# Mutating a minibinder against a gamma carbonic anhydrase family protein

The target is a gamma carbonic anhydrase family protein from Eubacteriales.

Target sequence: MLIPFDGFTPKIGKNVYIAPGASIIGQVEIGEFSSIWFNSVLRGDIDSITVGKRTNIQDLCVIHLNKGQPVIIEDDVSIGHSCVLHGCRIRQGTLIGMGSIILDDSEIGENCLIGAGSLIPERKVFPPRSLIFGSPAKVIRELTPQEIESIYQNAEVYRARAQLYLKNQAD

Starting binder: DKEKLAREVKKILKNYNWSVDGLPQGEYVFYLVLVDSELPLEIVQELYDLGADKIYPQINIWQVIFRKRRKHQ

The two are predicted to dock like this:
């Protein structure tokens, strides 16, 4: 459900799938071919949320923020089920494992993998191409090119599935 | 021990692409397994029987975590 707030209406790109039960409020922008899955909440009521292209935000995710801490999720990102993203930046091609919590002013570099159930502390900045895991999370090692390719393949599976859902909705 | 675990996991995953990482202080051993679509149920069961704590499916990228048992933790 798209909910205008405080003079802002969510801006949804072409070929975006928004599943039933998802709530998208206020200052939110979602790039083309992205998908927001069942019962996720993107609440841009204090500052902005920007979601890039071909990005998937899986079921039951919560995205919120504070004033001055916009959420920026770049292209080709996968946000696993039941993640909490608060005031953070997720760079291109990163996979956030399900059940992770990502806190204010943190940044995850491009082409990273966050292991499921991780806690990313406030103000923590992680370098690109990293395998990151734990609560609190730490860099474990650099990802291989094959692992990075697999992350993009994962996002592509979701992009294709979202298009199938979008087609079924139109029928 | 870690050597035995590594040998047994290597046997179970011999036909798959995988990597293993030990965490500082040995609390976890983390396996990242690359597959075409999923790990077969029999492989998942073998990993649990070997003592895997958590197995997280993510389509083509699976995470298998072995946790060191701590006294009263």
């Amino acid at each position: 459900m798209l909910i205008p707030f405080d003079g802002f209406t969510p801006k949804i790109g072409k070929n975006v799938y928004i599943a039933p039960g998802a709530s998208i409020i206020g200052q939110v922008e979602i790039g083309e071919f992205s998908s927001i899955w069942f019962n996720s909440v993107l609440r841009g009521d204090i500052d902005s949320i920007t979601v890039g292209k071909r990005t998937n935000i899986q079921d039951l995710c919560v995205i919120h923020l504070n004033k001055g801490q916009p959420v920026i999720i770049e292209d080709d990102v996968s946000i696993g089920h039941s993640c909490v993203l608060h005031g953070c930046r997720i760079r291109q091609g990163t996979l956030i494992g399900m059940g992770s919590i990502i806190l204010d002013d943190s940044e995850i570099g491009e082409n990273c993998l966050i292991g499921a159930g991780s806690l990313i502390p406030e103000r923590k900045v992680f370098p690109p191409r990293s395998l990151i895991f734990g609560s609190p999370a730490k860099v474990i090692r650099e990802l291989t090119p094959q692992e990075i390719e697999s992350i993009y393949q994962n996002a592509e599976v979701y992009r294709a599935r979202a298009q199938l859902y979008l087609k079924n909705q139109a029928d | 021990d870690k050597e035995k675990l590594a040998r047994e996991v290597k046997k179970i995953l011999k036909n798959y692409n995988w990597s293993v990482d030990g965490l500082p202080q040995g609390e976890y051993v983390f396996y990242l397994v690359l597959v075409d679509s999923e790990l077969p149920l029999e492989i998942v069961q073998e990993l649990y029987d070997l003592g895997a704590d958590k197995i997280y499916p993510q389509i083509n990228i699976w995470q298998v975590i072995f946790r060191k048992r701590r006294k009263h933790q």

Every structure and every change in binding described here is a computational prediction, with no measurement to confirm it.

## Candidate 1

The predicted verdict on p.Gln58Asn, p.Asn60Leu and p.Ile65Tyr is greatly reduced binding. In the starting binder, loop residues Gln58 and Asn60 hydrogen-bond to target Asn154, and Ile65, on strand 4, rests against target Phe133. Leucine's side chain cannot hydrogen-bond, but the variant has no reliable pose, so no single mutation can be blamed. The starting binder remains the current lead.

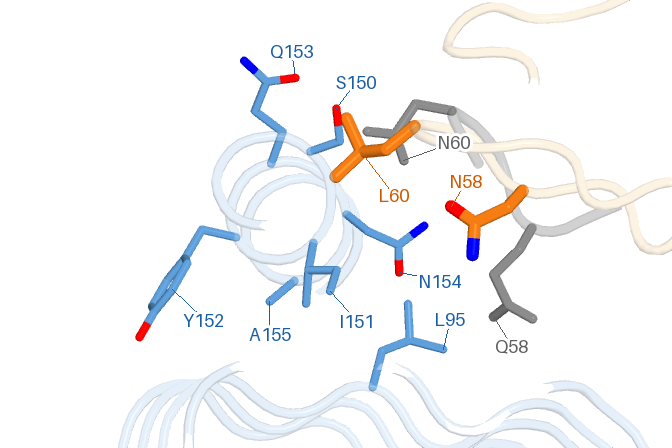
p.Asn60Leu and p.Gln58Asn, overlaid on the earlier pose near target Ser150 and Asn154, with old side chains gray, new ones orange and target residues blue. Only one of the repeated predictions is pictured each time, with dashes for its possible hydrogen bonds; the description keeps to bonds found in a majority of the models.

## Candidate 2

Carrying p.Leu34Val, the binder is predicted to bind far less well than the current lead. Leu34, on strand 2, lies against target Gln146 and Glu147, while the shorter valine only grazes target Ser150. Binder Tyr28 also leaves target Phe133, although binder Ile61 picks up target Leu113. Lost reach may matter in this particular setting, and the mutation is dropped.

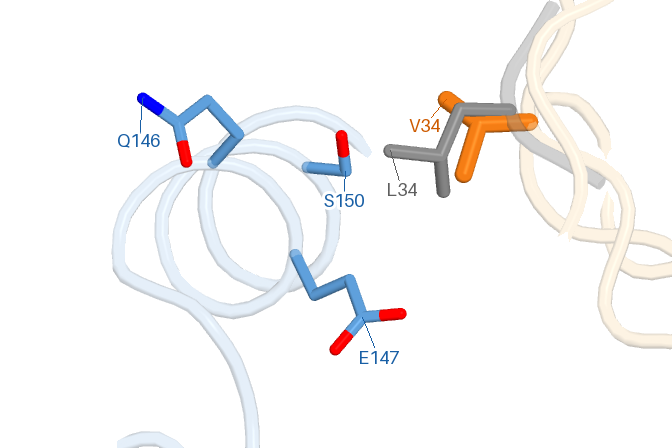
p.Leu34Val with target Gln146, Glu147 and Ser150.

## Candidate 3

Modelling places p.Asp36Ile far below the current lead. The loop aspartate has no lasting contact with the target, and the isoleucine variant cannot be positioned with confidence. The contacts do not explain this loss, and Asp36 stays.

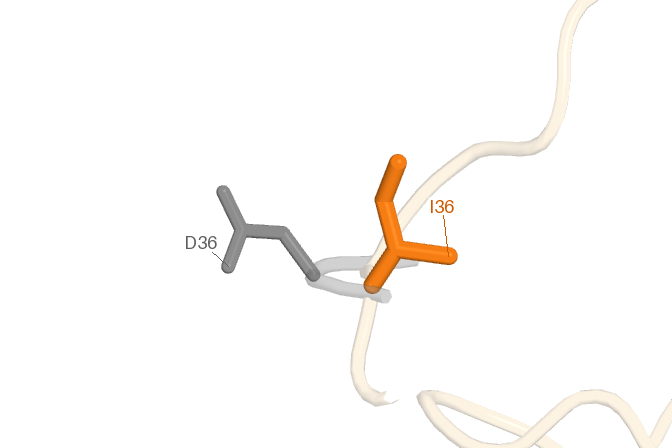
p.Asp36Ile, with no target residue near enough to draw.

## Candidate 4

For p.Tyr56Asn, the computed verdict is much weaker binding. Tyr56, on strand 3, covers target Met98 and Ala116, and the variant yields no dependable pose. A small polar amide is probably a poor substitute for a broad ring on this nonpolar patch, so the tyrosine is kept.

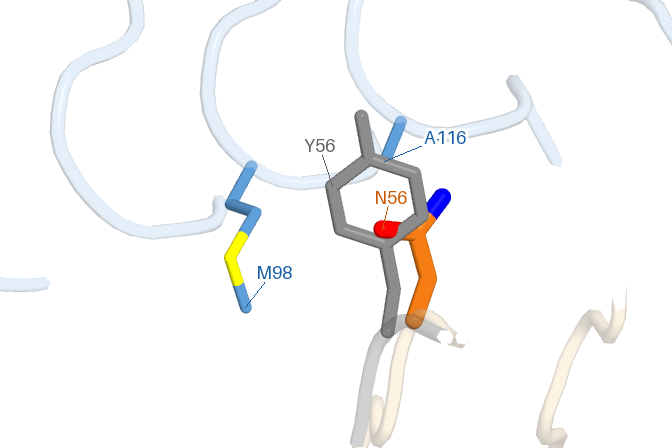
p.Tyr56Asn, overlaid on the earlier pose beside target Met98 and Ala116.

## Candidate 5

With p.Asn17Gln, p.Pro57Leu and p.Gln63Arg, predicted binding is severely impaired. Loop residues Asn17 and Pro57 only brush target Gln146 and Met98, respectively. Gln63, on strand 4, sits against target Gly115 and hydrogen-bonds to the backbone of target Ala116. A long, charged arginine may not fit there, but the mutations come together and the pose is uncertain. None is kept.

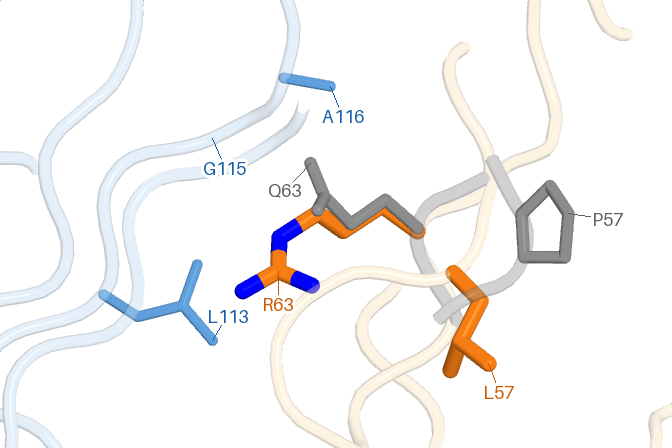
p.Gln63Arg and p.Pro57Leu, overlaid on the earlier pose with target Leu113, Gly115 and Ala116.

## Candidate 6

The prediction puts p.Asp36Asn well below the current lead. It removes a charge while preserving the shape of a loop residue with no stable target contact, yet no trustworthy pose emerges. The contacts again offer no explanation, and the lead is unchanged.

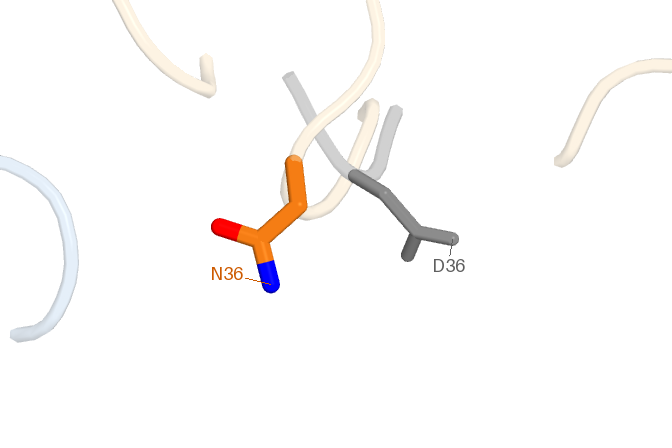
p.Asp36Asn, with no target residue within drawing range.

## Candidate 7

The modelled verdict on p.Tyr56Lys is sharply reduced binding, with no reliable placement on the target. Lysine is long, but it is flexible and charged where tyrosine offers target Met98 and Ala116 a flat surface. Together with the asparagine result, this suggests that the ring matters. Tyr56 stays.

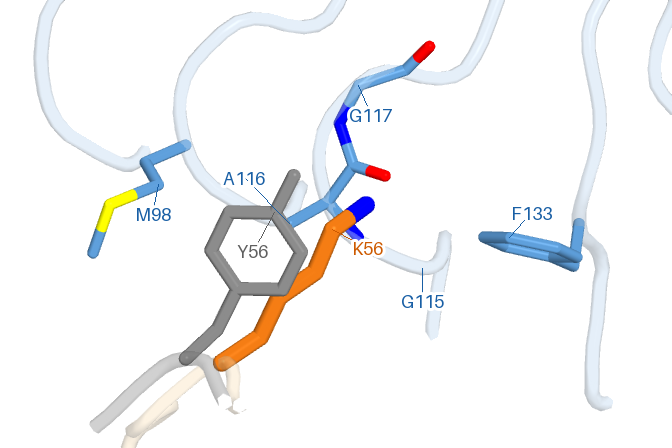
p.Tyr56Lys, overlaid on the earlier pose near target Met98, Ala116 and Phe133.

## Candidate 8

Carrying p.Leu32Arg, p.Gln58His and p.Ile61Trp, the binder is expected to be far weaker than the current lead. Leu32, on strand 2, meets target Leu113 and Glu147. In the binder's loop, Gln58 makes a backbone hydrogen bond with target Asn154, and Ile61 lies against target Ser150 and Ile151. Added charge or bulk could disrupt this fit, but the unresolved pose cannot show which. All three are dropped.

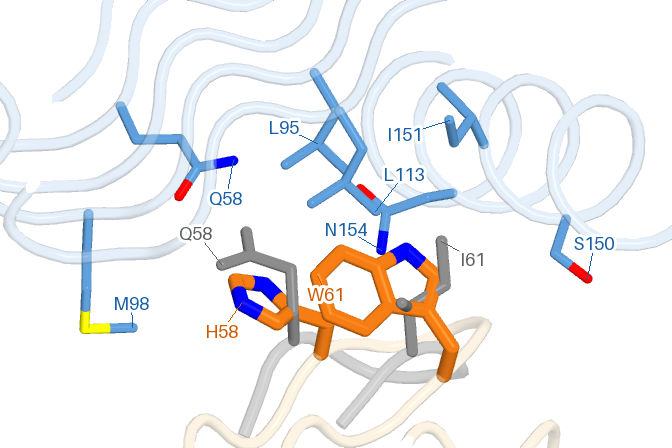
p.Ile61Trp and p.Gln58His, overlaid on the earlier pose among target Leu113, Ser150, Ile151 and Asn154.

## Candidate 9

Computation places p.Phe30Tyr, p.Leu34Val and p.Ile59Pro above the current lead. On strand 2, Tyr30 keeps phenylalanine's contact with target Phe133 but not with Leu131, and Val34 trades target Gln146 and Glu147 for the nonpolar Leu113. Pro59 retains target Val157 and Tyr158, adds Asn154, and may stiffen its loop.

The effects spread. Binder Asp21, Leu23 and Gln25 gain contacts with target Leu131, Lys138 and Gly134, respectively. Binder Tyr28 leaves target Phe133, binder Ser19 loses its hydrogen bond to target Glu147, and binder Gln58 loses its backbone bond to target Asn154. Since p.Leu34Val fared badly alone, credit belongs to the combination, which becomes the current lead.

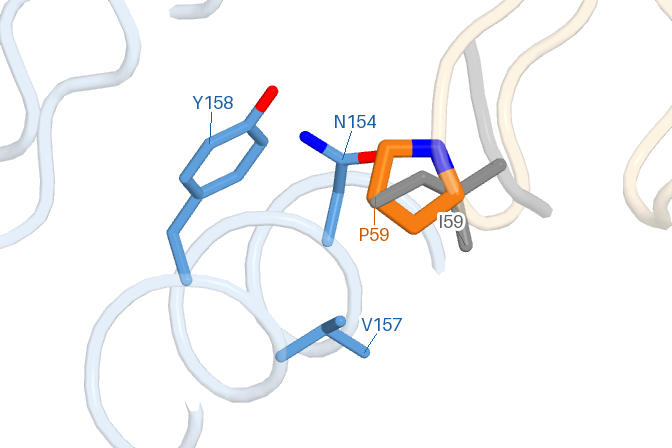
p.Ile59Pro with target Asn154, Val157 and Tyr158.

## Candidate 10

The predicted verdict on p.Lys14Pro, p.Gln58Asp and p.Pro59Gly is essentially unchanged binding. Loop position 14 has no lasting target contact either way. Asp58 keeps a hydrogen bond to the target's own Gln58, swaps the one to target Asn154 for Tyr158, and leans on that ring. Gly59 gives up most of proline's contact, and binder Val34 leaves target Leu113. Gains and losses may cancel, and the lead stands.

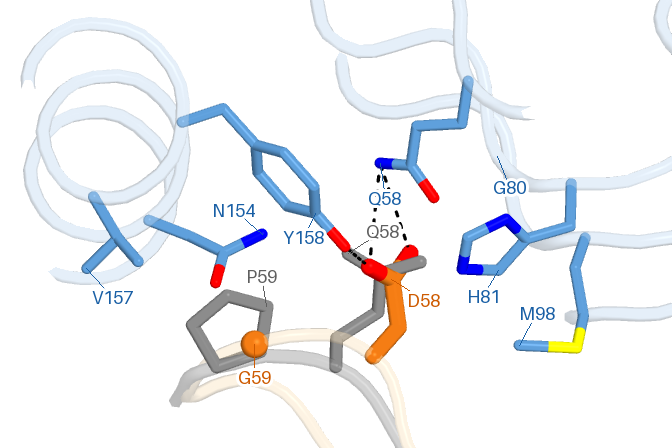
p.Gln58Asp and p.Pro59Gly near target Gln58, Asn154, Val157 and Tyr158.

## Candidate 11

With p.Tyr30Met, p.Pro59Lys and p.Gln63Arg, the binder is predicted to be heavily impaired. The mutations replace the ring against target Phe133, the proline beside target Val157 and Tyr158, and the glutamine bonded to target Ala116. No credible pose results. Arg63 is shared with candidate 5, which makes it a suspect without isolating it. The set is discarded.

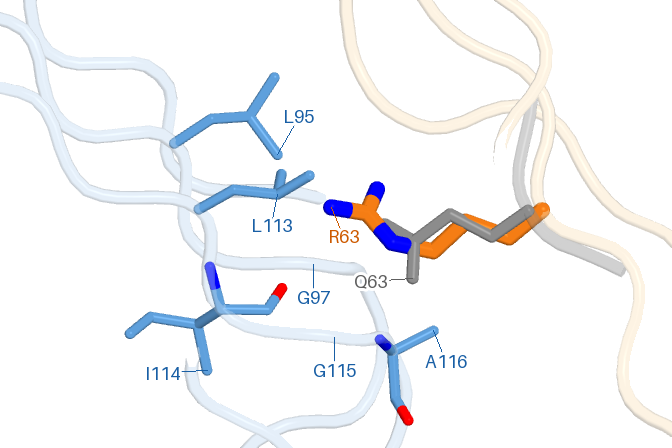
p.Gln63Arg, overlaid on the earlier pose near target Leu113, Gly115 and Ala116.

## Candidate 12

Modelling puts p.Leu32Gln far below the current lead. Glutamine still reaches target Phe133, as leucine does, but binder Tyr30 and Ile65 both lose that ring, while binder Asp21 gains it. A polar amide probably unsettles the hydrophobic cluster around the phenylalanine. Leu32 is retained.

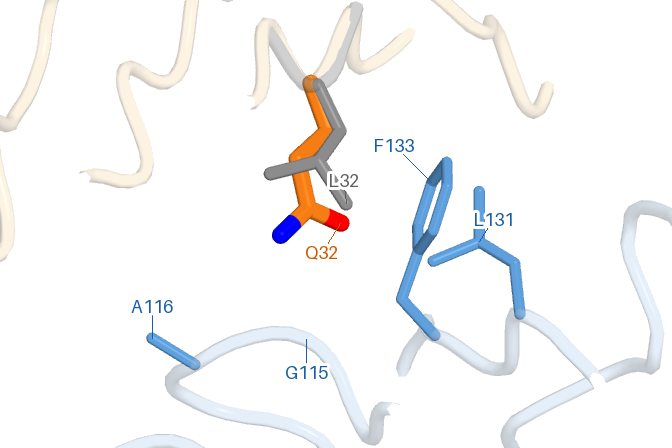
p.Leu32Gln with target Ala116, Leu131 and Phe133.

## Candidate 13

The computed verdict on p.Asp36Ile is improved binding. In this lead, Asp36 just skims target Ser150, whereas isoleucine settles against Gln146, Glu147 and Ser150 on the target's helix. Binder Leu32 gains target Leu131. Binder Asp21 and Leu23 lose target Leu131 and Lys138, respectively, and binder Gln58 loses its hydrogen bond to target Asn154.

Isoleucine plausibly covers the carbon-rich parts of the helix's side chains while removing a negative charge near Glu147. The same mutation fared badly in candidate 3, so its benefit appears to depend on the mutations from candidate 9. This becomes the current lead.

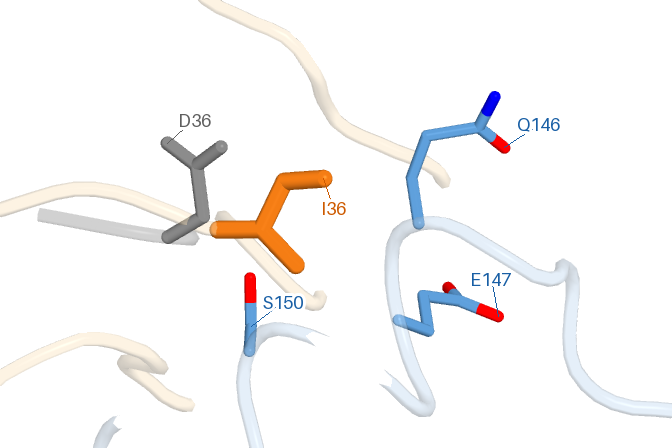
p.Asp36Ile with target Gln146, Glu147 and Ser150.

## Candidate 14

Carrying p.Leu32Ile, p.Pro59Glu and p.Asn60Gln, the binder is predicted to roughly match the current lead. Ile32 preserves the hydrophobic contact with target Leu131 and Phe133. Glu59 lies along target Asn154, Val157 and Tyr158 as proline does, and position 60 remains only lightly engaged. With the mutated positions doing much the same jobs, a tie is plausible. None is carried forward.

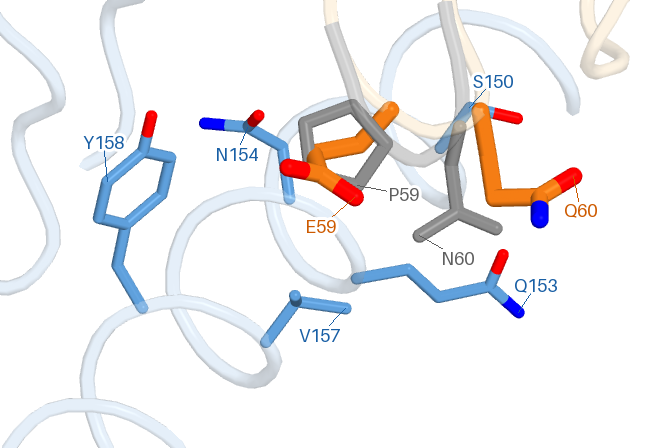
p.Pro59Glu and p.Asn60Gln beside target Ser150, Gln153, Asn154, Val157 and Tyr158.

## Candidate 15

The prediction places p.Val34Leu about level with the current lead. Restoring leucine exchanges contact with target Leu113 for target Leu131, one nonpolar partner for another. Size seems to matter less here than in the starting binder, perhaps because Ile36 now covers target Gln146 and Glu147. Val34 stays.

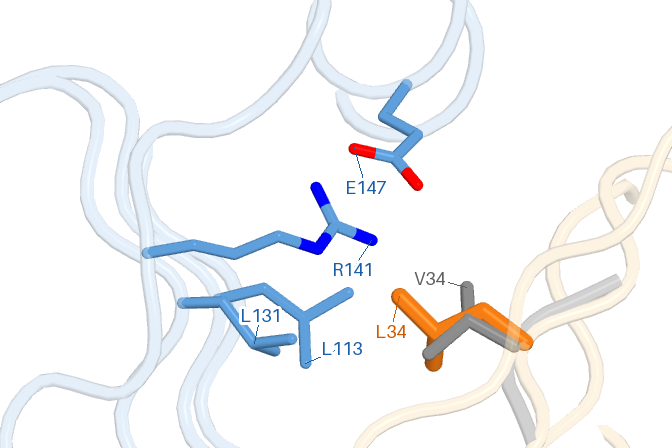
p.Val34Leu with target Leu113, Leu131, Arg141 and Glu147.

## Candidate 16

For p.Tyr30Asp, p.Gln58Asp and p.Gln63Glu, the modelled verdict is much weaker binding. Asp30 still touches target Phe133, and Glu63 keeps glutamine's contacts, including the bond to the backbone of target Ala116. Asp58 loses the hydrogen bond to target Gln58, and binder Gln25 lets go of target Gly134 and Pro136.

Burying new charges at positions 30 and 63 may be costly even when contacts survive. Asp58 appeared in a tie in candidate 10, but no mutation is isolated here, and all are dropped.

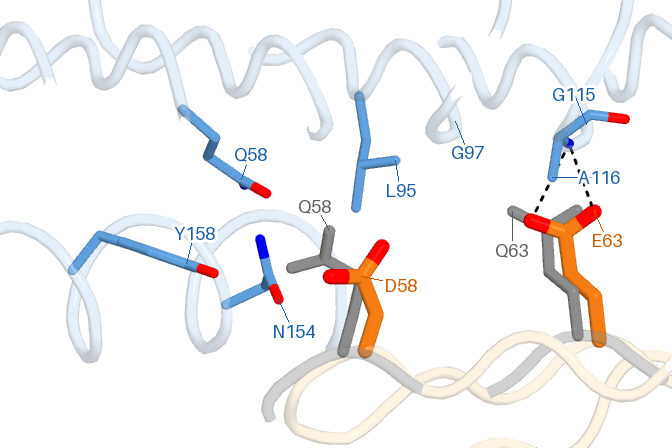
p.Gln63Glu and p.Gln58Asp near target Gln58, Gly115, Ala116 and Asn154.

## Candidate 17

With p.Ile36Gln, p.Tyr56Ala and p.Gln63Arg, expected binding falls far short of the current lead. Gln36 gains a hydrogen bond to the backbone of target Gln146 but loses Ser150. Ala56 keeps target Met98 and loses Ala116. Arg63 only grazes the region around target Gly115, without glutamine's backbone bond. The weakened hold around Ala116 is a likely cause, though the mutations cannot be separated. The lead is unchanged.

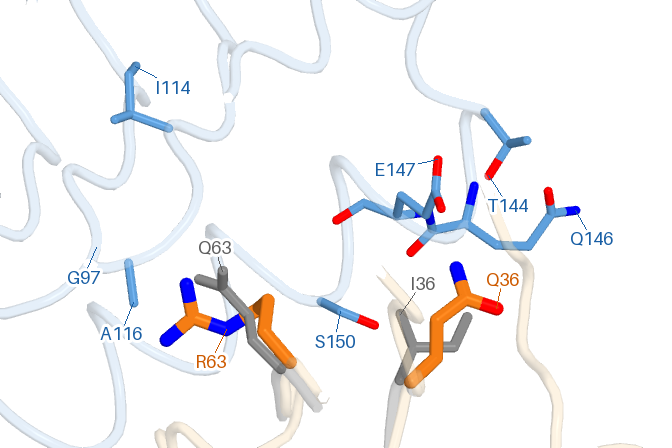
p.Gln63Arg and p.Ile36Gln with target Ala116, Gln146, Glu147 and Ser150.

## Candidate 18

Computation places p.Pro59Tyr roughly level with the current lead. Tyrosine keeps target Val157 and Tyr158 but loses Asn154. Binder Asn60 gains a hydrogen bond to target Gln153, and binder Val34 and Ile61 gain contacts with target Leu131 and Ser150, respectively. These additions bring no clear predicted advantage, so Pro59 stays.

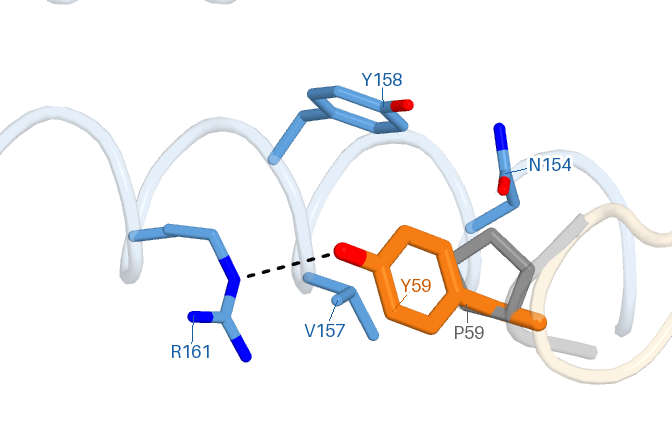
p.Pro59Tyr with target Asn154, Val157, Tyr158 and Arg161.

## The resulting design

The best design overall is candidate 13, carrying p.Phe30Tyr, p.Leu34Val, p.Asp36Ile and p.Ile59Pro. It is predicted to bind far better than the starting binder, with a confidently modelled interface.

Final binder: DKEKLAREVKKILKNYNWSVDGLPQGEYVYYLVVVISELPLEIVQELYDLGADKIYPQPNIWQVIFRKRRKHQ

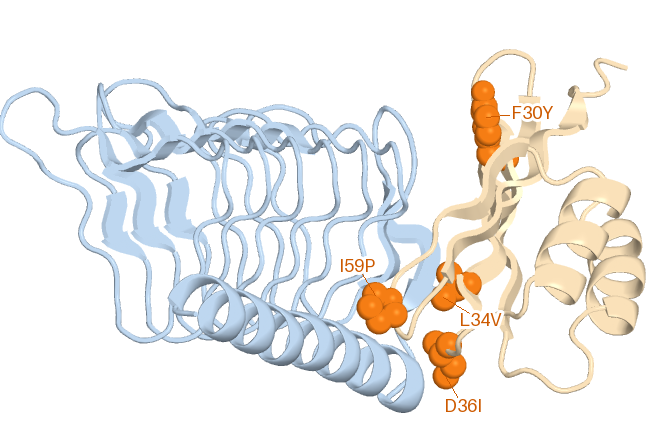
The whole final complex, with the target pale blue, the binder pale orange and side chains that differ from the start as orange spheres.

## What this target wants

The predictions favor a hydrophobic strand face around target Phe133, supplied by binder Leu23, Tyr30, Leu32 and Ile65. Position 32 suits leucine and appears to accept isoleucine, while position 30 is aromatic in every lead. Alongside, binder Ser19 and Asp21 hold target Arg141 through a hydrogen bond and a salt bridge, and binder Gln25 bonds to the backbone of target Ser135 and Pro136, though none of these three is varied.

Around target Ala116, the models favor the ring of binder Tyr56 and the neutral amide of binder Gln63. Every candidate that replaces either is predicted to be far weaker, although only position 56 is tested alone.

Binder Val34 and Ile61 offer aliphatic contact to target Leu113, and leucine serves about as well at 34 in the final design. Isoleucine at 36 is favored against target Gln146, Glu147 and Ser150, but only once the candidate 9 mutations are present. Position 59, facing target Val157 and Tyr158, is more forgiving, with glycine, glutamate and tyrosine all appearing in ties.

The predictions argue against polar or charged replacements at 32 and 56, and more tentatively against charge at 30 and 63. They also warn against assuming that a mutation at 34 or 36 will behave the same way once the rest of the binder changes.